# Changing a minibinder against a Persephonella DUF2914 protein

The target was a DUF2914 domain-containing protein from Persephonella sp.

Target sequence: MKQFLKSAFLGLSLFSFAFAGTEVNQIVCGENVENREIVNPSDNLPNNLENIYCLSALKTDEAPTTVYHVWYYNGKEMAKIELPVKLNSPNYRVWSSKKLISSWTGDWKLSVLDKDGNVLAEKEFKVVKSEENNSNSEEENDNSKEENSNNNE

Starting minibinder: DEESEELLKAMIEVFEIFLASEDMKVGSGDDEEDEEDDEEYYEANKRIKEKFKKKLLKEFLELLKKYLKSQ

Modelled complex:
């Protein structure tokens, strides 16, 4: 009579995975992507980069589905990028890049949205002035207008 | 002429965002893709980029109208 109770407890562990749709394990942002990983990850990226890269690792059991990377600068939407998710996986990685202009120092955010537009996760980072932002060291040769002004001979 | 200068700066910002939206790179670390998959990615993001660019052009036009009224 009481032996059904043990079987009921074993059944509960099977339901926990069937409830997850798409989740974000991690968001990493950095200076490049190589071999499916972010290169030089940082929460403070220099403004002399041509692009910033963000990677999100997803856990999903509803593939095929899609997610979006939405890039924000000081609260303003800068880009929305669709990233199809083709296979169920405990760690499906997708990444996108954003072209950077050197004046865009400040607070950045990468939001990962599901197919319905719900925010799954967000990552905040900063873009800061680089000390090499001004490449004057290569411009030290200014004018040598060798025409006139030098009347010596 | 501070209001006019702020409007011009806002227009420059919107235009910079517009120009910087031309380049986009995307990828997956868990799947190898061929050219057919790349075309699907491009088509989906093409429509999203066009919609975003249209939104930016509407913002630019609104700022321009405000600038003209401030003259």
């Amino acid at each position: 009579m009481k032996q059904f109770l043990k079987s009921a407890f074993l059944g509960l562990s099977l339901f926990s995975f069937a409830f997850a749709g798409t989740e974000v394990n991690q968001i990493v942002c950095g200076e490049n992507v190589e071999n499916r990983e972010i290169v030089n990850p940082s929460d403070n990226l220099p403004n002399n980069l041509e692009n910033i890269y963000c990677l999100s690792a997803l856990k999903t059991d509803e593939a095929p589905t899609t997610v979006y990377h939405v890039w924000y600068y000081n609260g303003k939407e800068m880009a929305k990028i669709e990233l199809p998710v083709k296979l169920n996986s405990p760690n499906y990685r997708v990444w996108s890049s954003k072209k950077l202009i050197s004046s865009w120092t400040g607070d950045w955010k990468l939001s990962v949205l599901d197919k319905d537009g719900n925010v799954l996760a967000e990552k905040e980072f900063k873009v800061v002035k680089s000390e090499e932002n001004n490449s004057n060291s290569e411009e030290e040769n200014d004018n040598s207008k060798e025409e006139n002004s030098n009347n010596n001979e | 002429d501070e209001e006019s200068e702020e409007l011009l700066k806002a227009m420059i910002e919107v235009f910079e965002i517009f120009l910087a939206s031309e380049d986009m790179k995307v990828g997956s670390g868990d799947d190898e893709e061929d050219e057919e998959d790349d075309e699907e990615y491009y088509e989906a993001n093409k429509r999203i980029k066009e919609k975003f660019k249209k939104k930016l052009l509407k913002e630019f036009l609104e700022l321009l109208k405000k600038y003209l009224k401030s003259q």

None of these binders was made or tested, so every structure and binding effect here is a prediction.

## Gln for Glu16, Arg for Lys25, Trp for Phe52

Introducing glutamine in place of the binder's Glu16, arginine in place of Lys25 and tryptophan in place of Phe52 brought a large decline in predicted binding. Gln16 still touched target Ile101, and Arg25 added a hydrogen bond to target Tyr53. Trp52 kept target Met78 but lost Glu77. The bigger ring may have fitted poorly, though no change was isolated. The starting design remained the reference, the best so far.

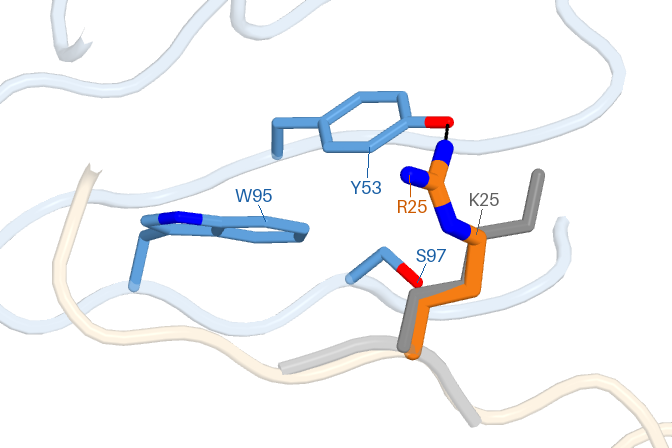
Arginine in place of Lys25 near target Tyr53, Trp95 and Ser97, with the old side chain gray, the new one orange and target residues blue. Each close-up shows one of several predicted models, with close polar atoms joined by dashes; some don't hold up in repeat predictions, and the text doesn't count them.

## Met for Ser28, His for Asn45

Given methionine in place of Ser28 and histidine in place of Asn45, the model expected greatly diminished binding. Met28 traded a hydrogen bond to the backbone of target Arg93 for contact with target Pro84, Tyr92 and Val94. Asn45 had hydrogen-bonded to the backbone of target Glu82, whereas histidine found no lasting partner, a plausible cost. Neither change was kept.

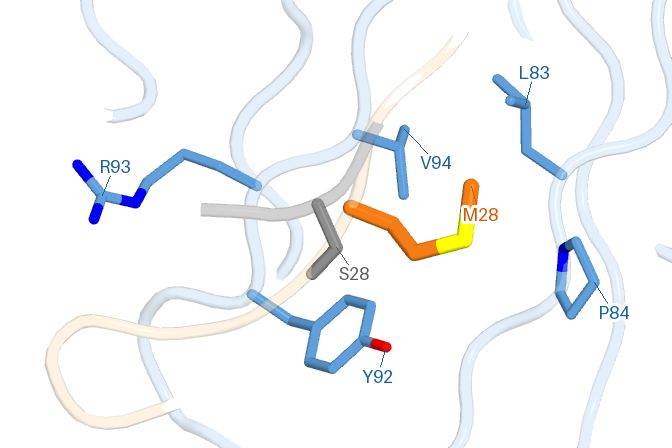
Methionine in place of Ser28, with target Pro84, Tyr92, Arg93 and Val94.

## Val for Ser28

With valine in place of Ser28, predicted binding was about on par with the reference. Valine lacked serine's bond to target Arg93, but nestled against target Pro84 and Val94 while its backbone bonded to Arg36. The hydroxyl seemed replaceable, though the change was not adopted.

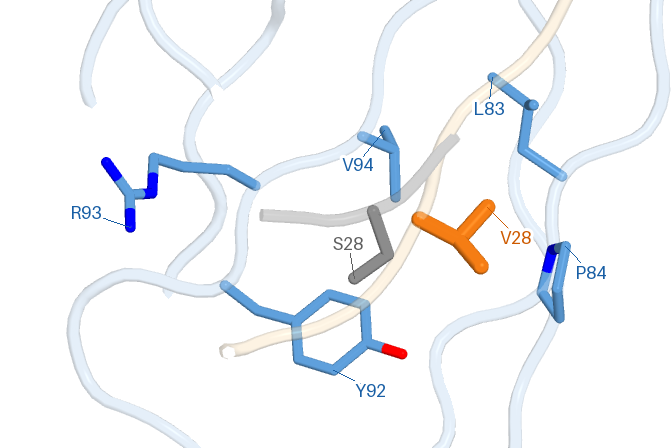
Valine in place of Ser28, with target Pro84, Arg93 and Val94.

## Asn for Asp31, Leu for Tyr41, Val for Ile48

With asparagine in place of Asp31, leucine in place of Tyr41 and valine in place of Ile48, the binder was predicted to underperform the reference. Asn31 gained a backbone hydrogen bond to target Arg36, and Leu41 still met target Pro84. Val48 lost target Tyr68 and only grazed Lys80 and Glu82. The cost could not be pinned on one change, and all were dropped.

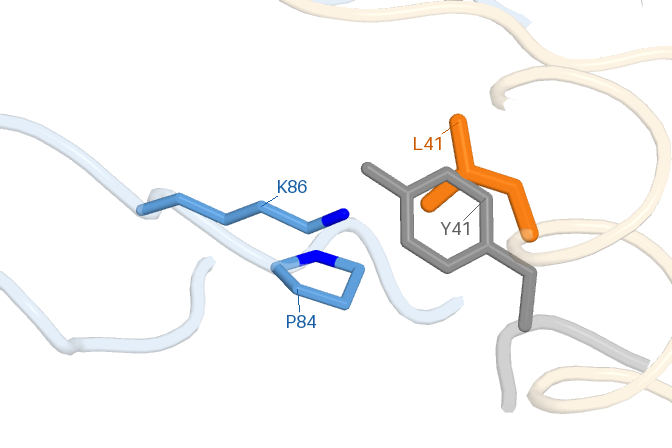
Leucine in place of Tyr41, with target Pro84 and Lys86.

## Ser for Gly27, His for Tyr41, Leu for Lys55

For serine in place of Gly27, histidine in place of Tyr41 and leucine in place of Lys55, the model expected binding to fall. Gly27, in the binder's strand, had paired backbone to backbone with target Trp95; serine touched that residue without the bond, perhaps loosening the pairing. His41 met target Glu82 and Pro84, Leu55 had no stable contact, and binder Ile48 lost target Tyr68 and Glu82. The reference stood.

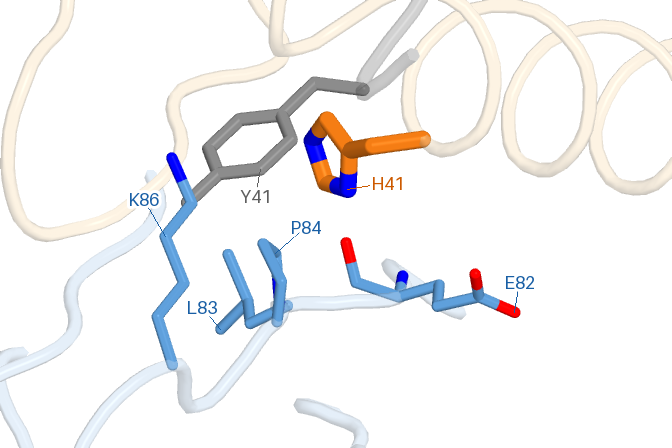
Histidine in place of Tyr41, with target Glu82, Leu83, Pro84 and Lys86.

## Arg for Tyr41, Leu for Phe52

With arginine in place of Tyr41 and leucine in place of Phe52, the modelled interaction was strongly disfavoured. Arg41 still reached target Pro84. Phenylalanine had lain against target Glu77 and Met78, but leucine only brushed Met78 and Ala79, and binder Ile48 also lost contacts. Removing both aromatic rings may have unsettled the binder's second helix. The candidate was discarded.

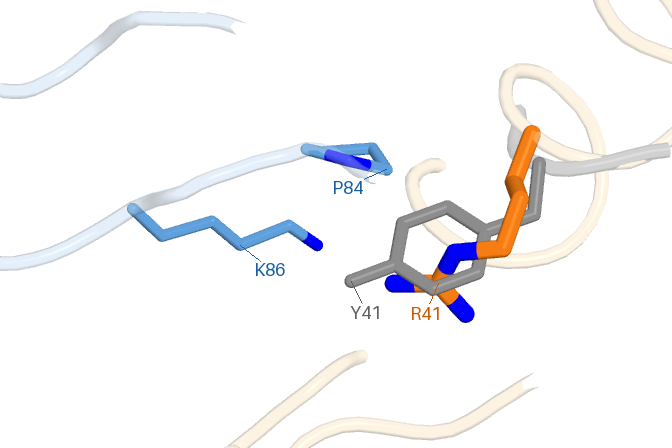
Arginine in place of Tyr41, with target Pro84 and Lys86.

## Ser for Gly29

Introducing serine in place of Gly29 produced no real shift in predicted binding. This loop position kept its backbone bonds to target Arg36 and Arg93 and now leaned against both. There seemed to be room for a small side chain, but the reference kept glycine.

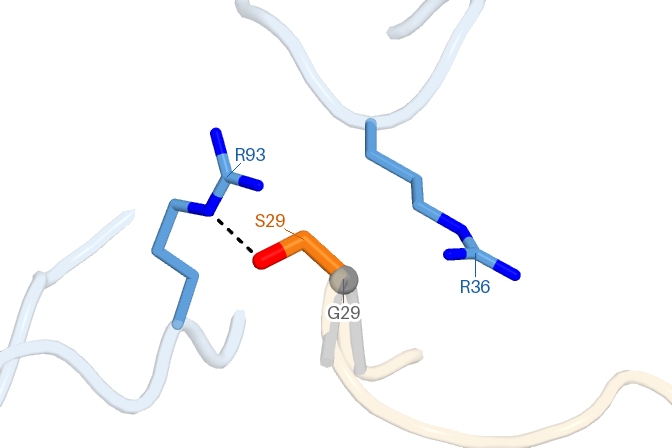
Serine in place of Gly29, with target Arg36 and Arg93.

## Asn for Gly27, Val for Ile48, Tyr for Lys55

Given asparagine in place of Gly27, valine in place of Ile48 and tyrosine in place of Lys55, the model expected much weaker binding. It could not place the binder reliably, so there were no new contacts to interpret. Crowding where Gly27 had paired with target Trp95 was one possibility. Nothing was carried forward.

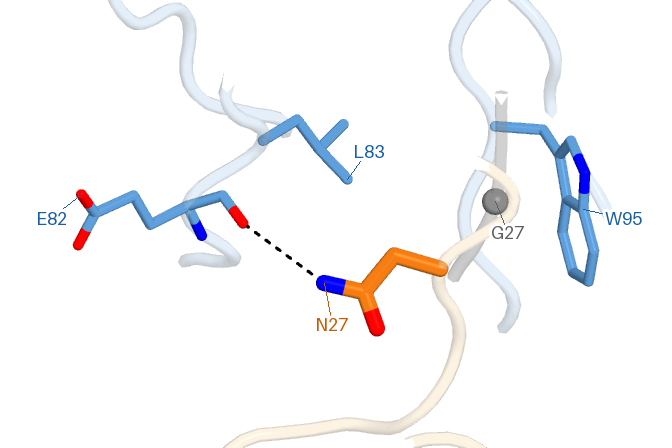
Asparagine in place of Gly27, with target Glu82, Leu83 and Trp95.

## Tyr for Phe52

The candidate with tyrosine in place of Phe52 was predicted to bind more weakly than the reference. Its hydroxyl bonded to the backbone of target Met78, and the ring shifted from Glu77 toward Ala79. Elsewhere, binder Ala20 lost its bond to target Lys98, and binder Ile48 lost target Tyr68. In this setting, those losses may have outweighed the new bond. Phenylalanine stayed.

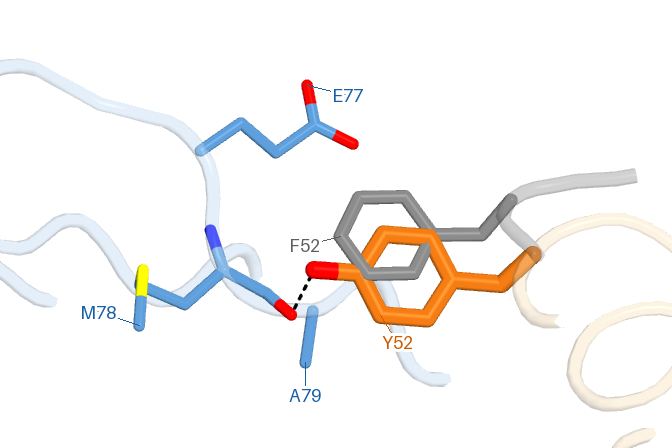
Tyrosine in place of Phe52, with target Glu77, Met78 and Ala79.

## Val for Ile17, Gln for Asp23, Phe for Ala44

With valine in place of Ile17, glutamine in place of Asp23 and phenylalanine in place of Ala44, the binder was expected to fall far short of the reference. No trustworthy bound arrangement emerged. Ile17 had sat against target Lys76, Met78 and Trp104, Asp23 had formed a salt bridge with target Lys99, and Ala44 had skimmed target Glu82. Lost contact, lost charge or added bulk could each have mattered, and none of the changes survived.

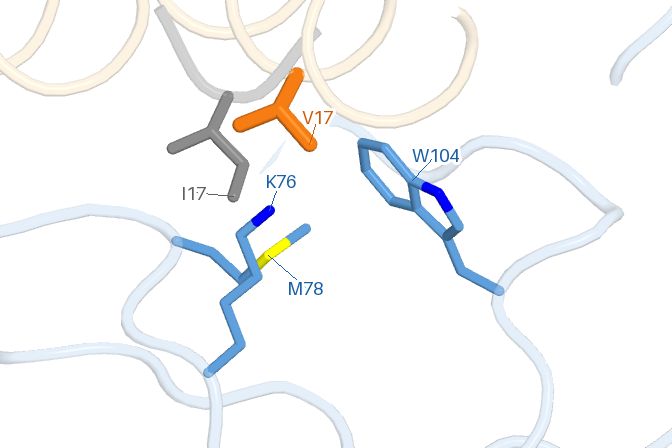
Valine in place of Ile17, with target Lys76, Met78 and Trp104.

## Arg for Ser28

For arginine in place of Ser28, the model expected binding to rise. Serine's bond to target Arg93 gave way to a backbone bond with target Trp95 and contact with Tyr92, which binder Asp30 no longer touched. Arginine's long, flat-tipped side chain can lie well against an aromatic ring. Methionine had also reached Tyr92, but alongside a second change that may have masked any benefit. This candidate became the reference.

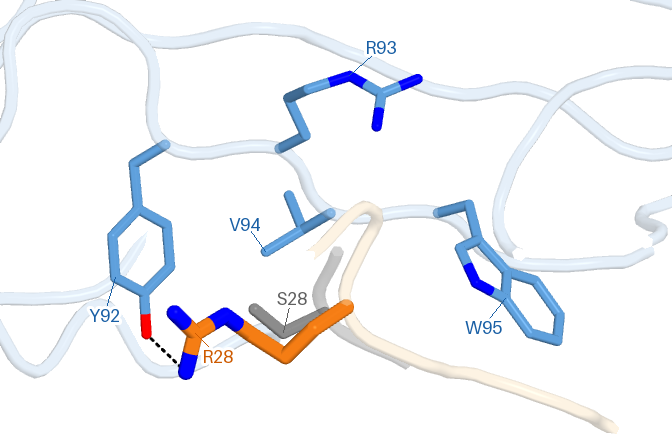
Arginine in place of Ser28, with target Tyr92, Arg93, Val94 and Trp95.

## Thr for Ala20, Ala for Gly29

With threonine in place of Ala20 and alanine in place of Gly29, the modelled interaction was favoured. Ala20 had bonded to target Lys98 through its backbone; threonine used its hydroxyl, and added target Ile101 to its contacts with Lys99 and Trp104. Its partly polar, partly oily side chain seemed suited to that mixed patch.

Ala29 stayed paired with target Arg93 and rested against Arg36. Binder Asp31 gained a salt bridge to target Arg36, while binder Arg28 lost its bond to target Trp95. Both changes entered the reference, their separate contributions unknown.

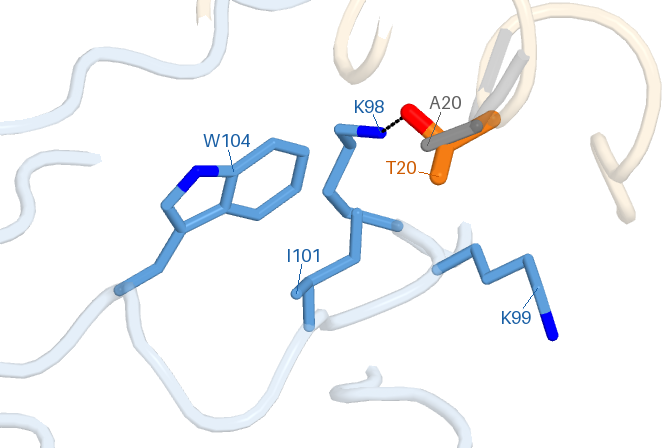
Threonine in place of Ala20, with target Lys98, Lys99, Ile101 and Trp104.

## Leu for Glu13, Glu for Lys25, Ala for Val26

Introducing leucine in place of Glu13, glutamate in place of Lys25 and alanine in place of Val26 improved predicted binding. Glu13, in the binder's first helix, had hardly reached the target. Leucine settled against target Tyr73 and Trp104, a natural setting for a hydrophobic side chain, and binder Glu16 gained a hydrogen bond to that tryptophan.

Glu25 preserved the contact with target Trp95 and the backbone bonds to Ser97 despite the reversed charge. Ala26 loosened valine's contact with target Leu83 and Ser96. Leucine was a plausible source of the gain, but was not isolated, and all three changes joined the reference.

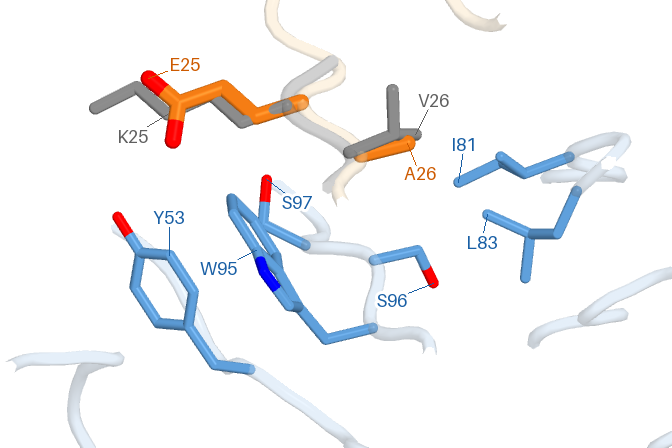
Glutamate in place of Lys25 and alanine in place of Val26, with target Tyr53, Leu83, Trp95, Ser96 and Ser97.

## Glu for Asp31, Val for Ala44, Ile for Lys55

Given glutamate in place of Asp31, valine in place of Ala44 and isoleucine in place of Lys55, the model expected essentially unaltered binding. Position 31 only grazed target Arg36 either way, and Val44 met target Glu82 and Pro84 as alanine had. Ile55 gave up a salt bridge to target Glu77, suggesting that the bridge was dispensable. The reference did not change.

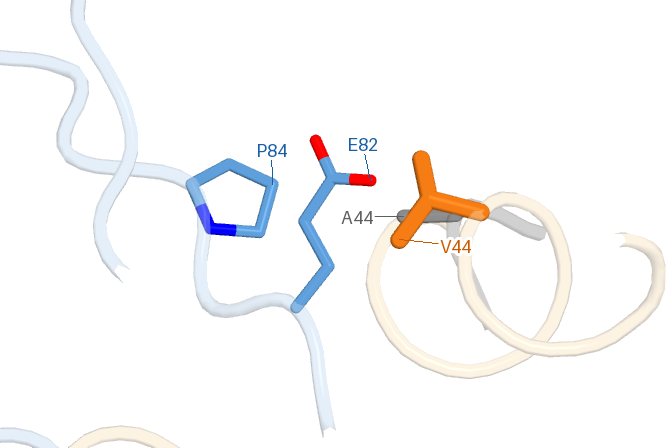
Valine in place of Ala44, with target Glu82 and Pro84.

## Tyr for Phe52

On the current reference, tyrosine in place of Phe52 left predicted binding about level. The ring kept its contacts with target Glu77, Met78 and Ala79 and added hydrogen bonding to their backbone. Binder Glu33 gained a salt bridge to target Arg36 as binder Glu40 lost one to target Lys86. The earlier penalty apparently depended on the surrounding design, but tyrosine still earned no place.

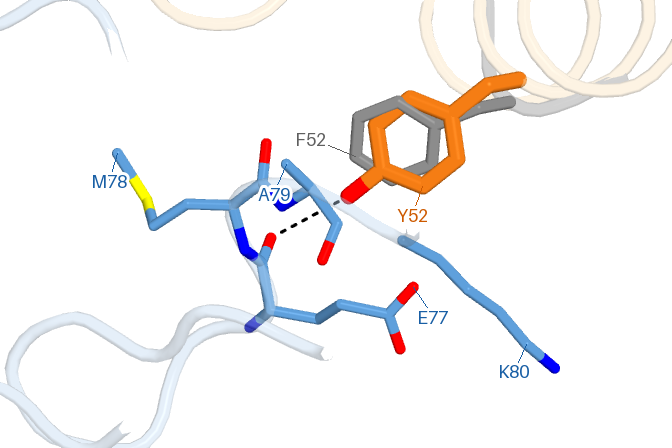
Tyrosine in place of Phe52, with target Glu77, Met78, Ala79 and Lys80.

## Val for Ile48

With valine in place of Ile48, the binder was predicted to track the reference closely. The shorter side chain held target Glu82 and exchanged Tyr68 for Lys80. This hinted that the earlier declines involving Val48 came from its companion changes, although the background had changed too. Isoleucine was retained.

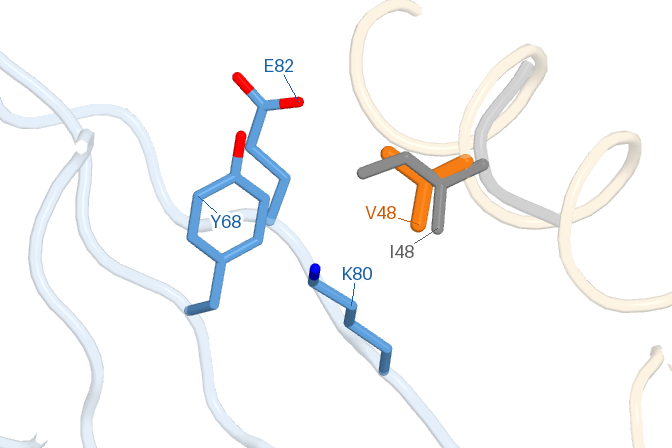
Valine in place of Ile48, with target Tyr68, Lys80 and Glu82.

## Tyr for Glu40, Val for Ala44

For tyrosine in place of Glu40 and valine in place of Ala44, the model expected binding to hold. Tyr40 exchanged a salt bridge with target Lys86 for contact with target Pro84. Val44 kept only target Glu82, and binder Tyr41 lost its bond to the Pro84 backbone. Gains and losses may have cancelled, and neither change was kept.

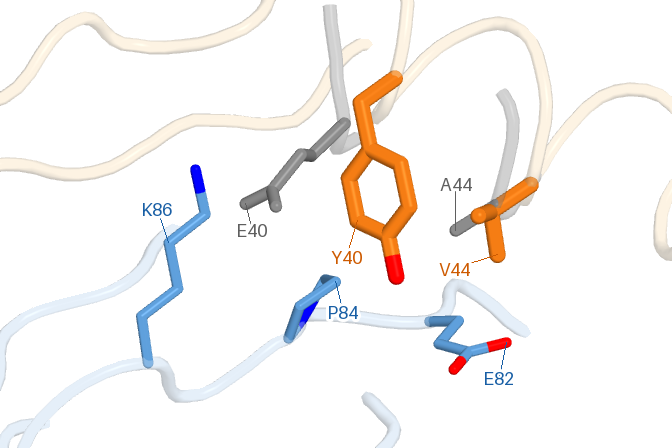
Tyrosine in place of Glu40 and valine in place of Ala44, with target Glu82, Pro84 and Lys86.

## What this target wants from a binder

The best design carried Leu13, Thr20, Glu25, Ala26, Arg28 and Ala29. Its modelled interface was confident, and its predicted binding far exceeded that of the start.

Final sequence: DEESEELLKAMILVFEIFLTSEDMEAGRADDEEDEEDDEEYYEANKRIKEKFKKKLLKEFLELLKKYLKSQ

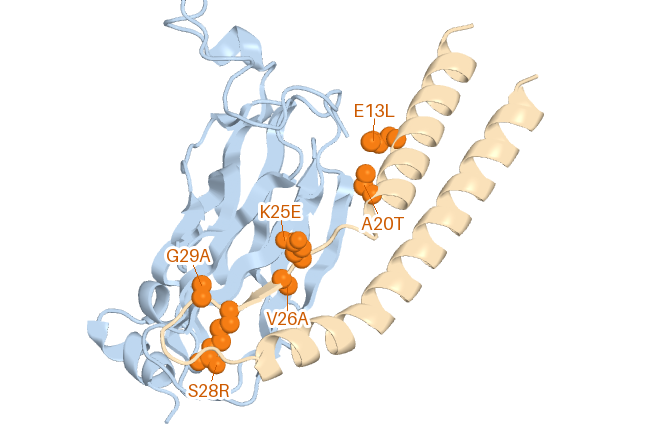
The final complex, with the target pale blue, the binder pale orange and the changed side chains as orange spheres.

In the first helix, the predictions favour hydrophobic Leu13 and Ile17 against target Tyr73, Trp104 and Met78, with a small hydroxyl-bearing residue at 20 beside target Lys98.

Through the middle, they favour backbone pairing of binder positions 25, 27 and 29 with target Ser97, Trp95 and Arg93, with glycine at 27 and a small residue at 29. Arginine at 28, against target Tyr92, was the only change to improve predicted binding alone, despite ending up near the like charge of target Lys86.

In the second helix, they favour Tyr41 by target Pro84, Asn45 bonding to the backbone of target Glu82, isoleucine or valine at 48, and phenylalanine at 52 against target Met78. The salt bridges from binder positions 40 and 55 looked negotiable.

The predictions discourage replacing binder Gly27, Tyr41 or Asn45, putting leucine or tryptophan at 52, and combining a shorter residue at 17 with a neutral one at 23 and a bulky one at 44. Each of those warnings rests on candidates with several changes at once.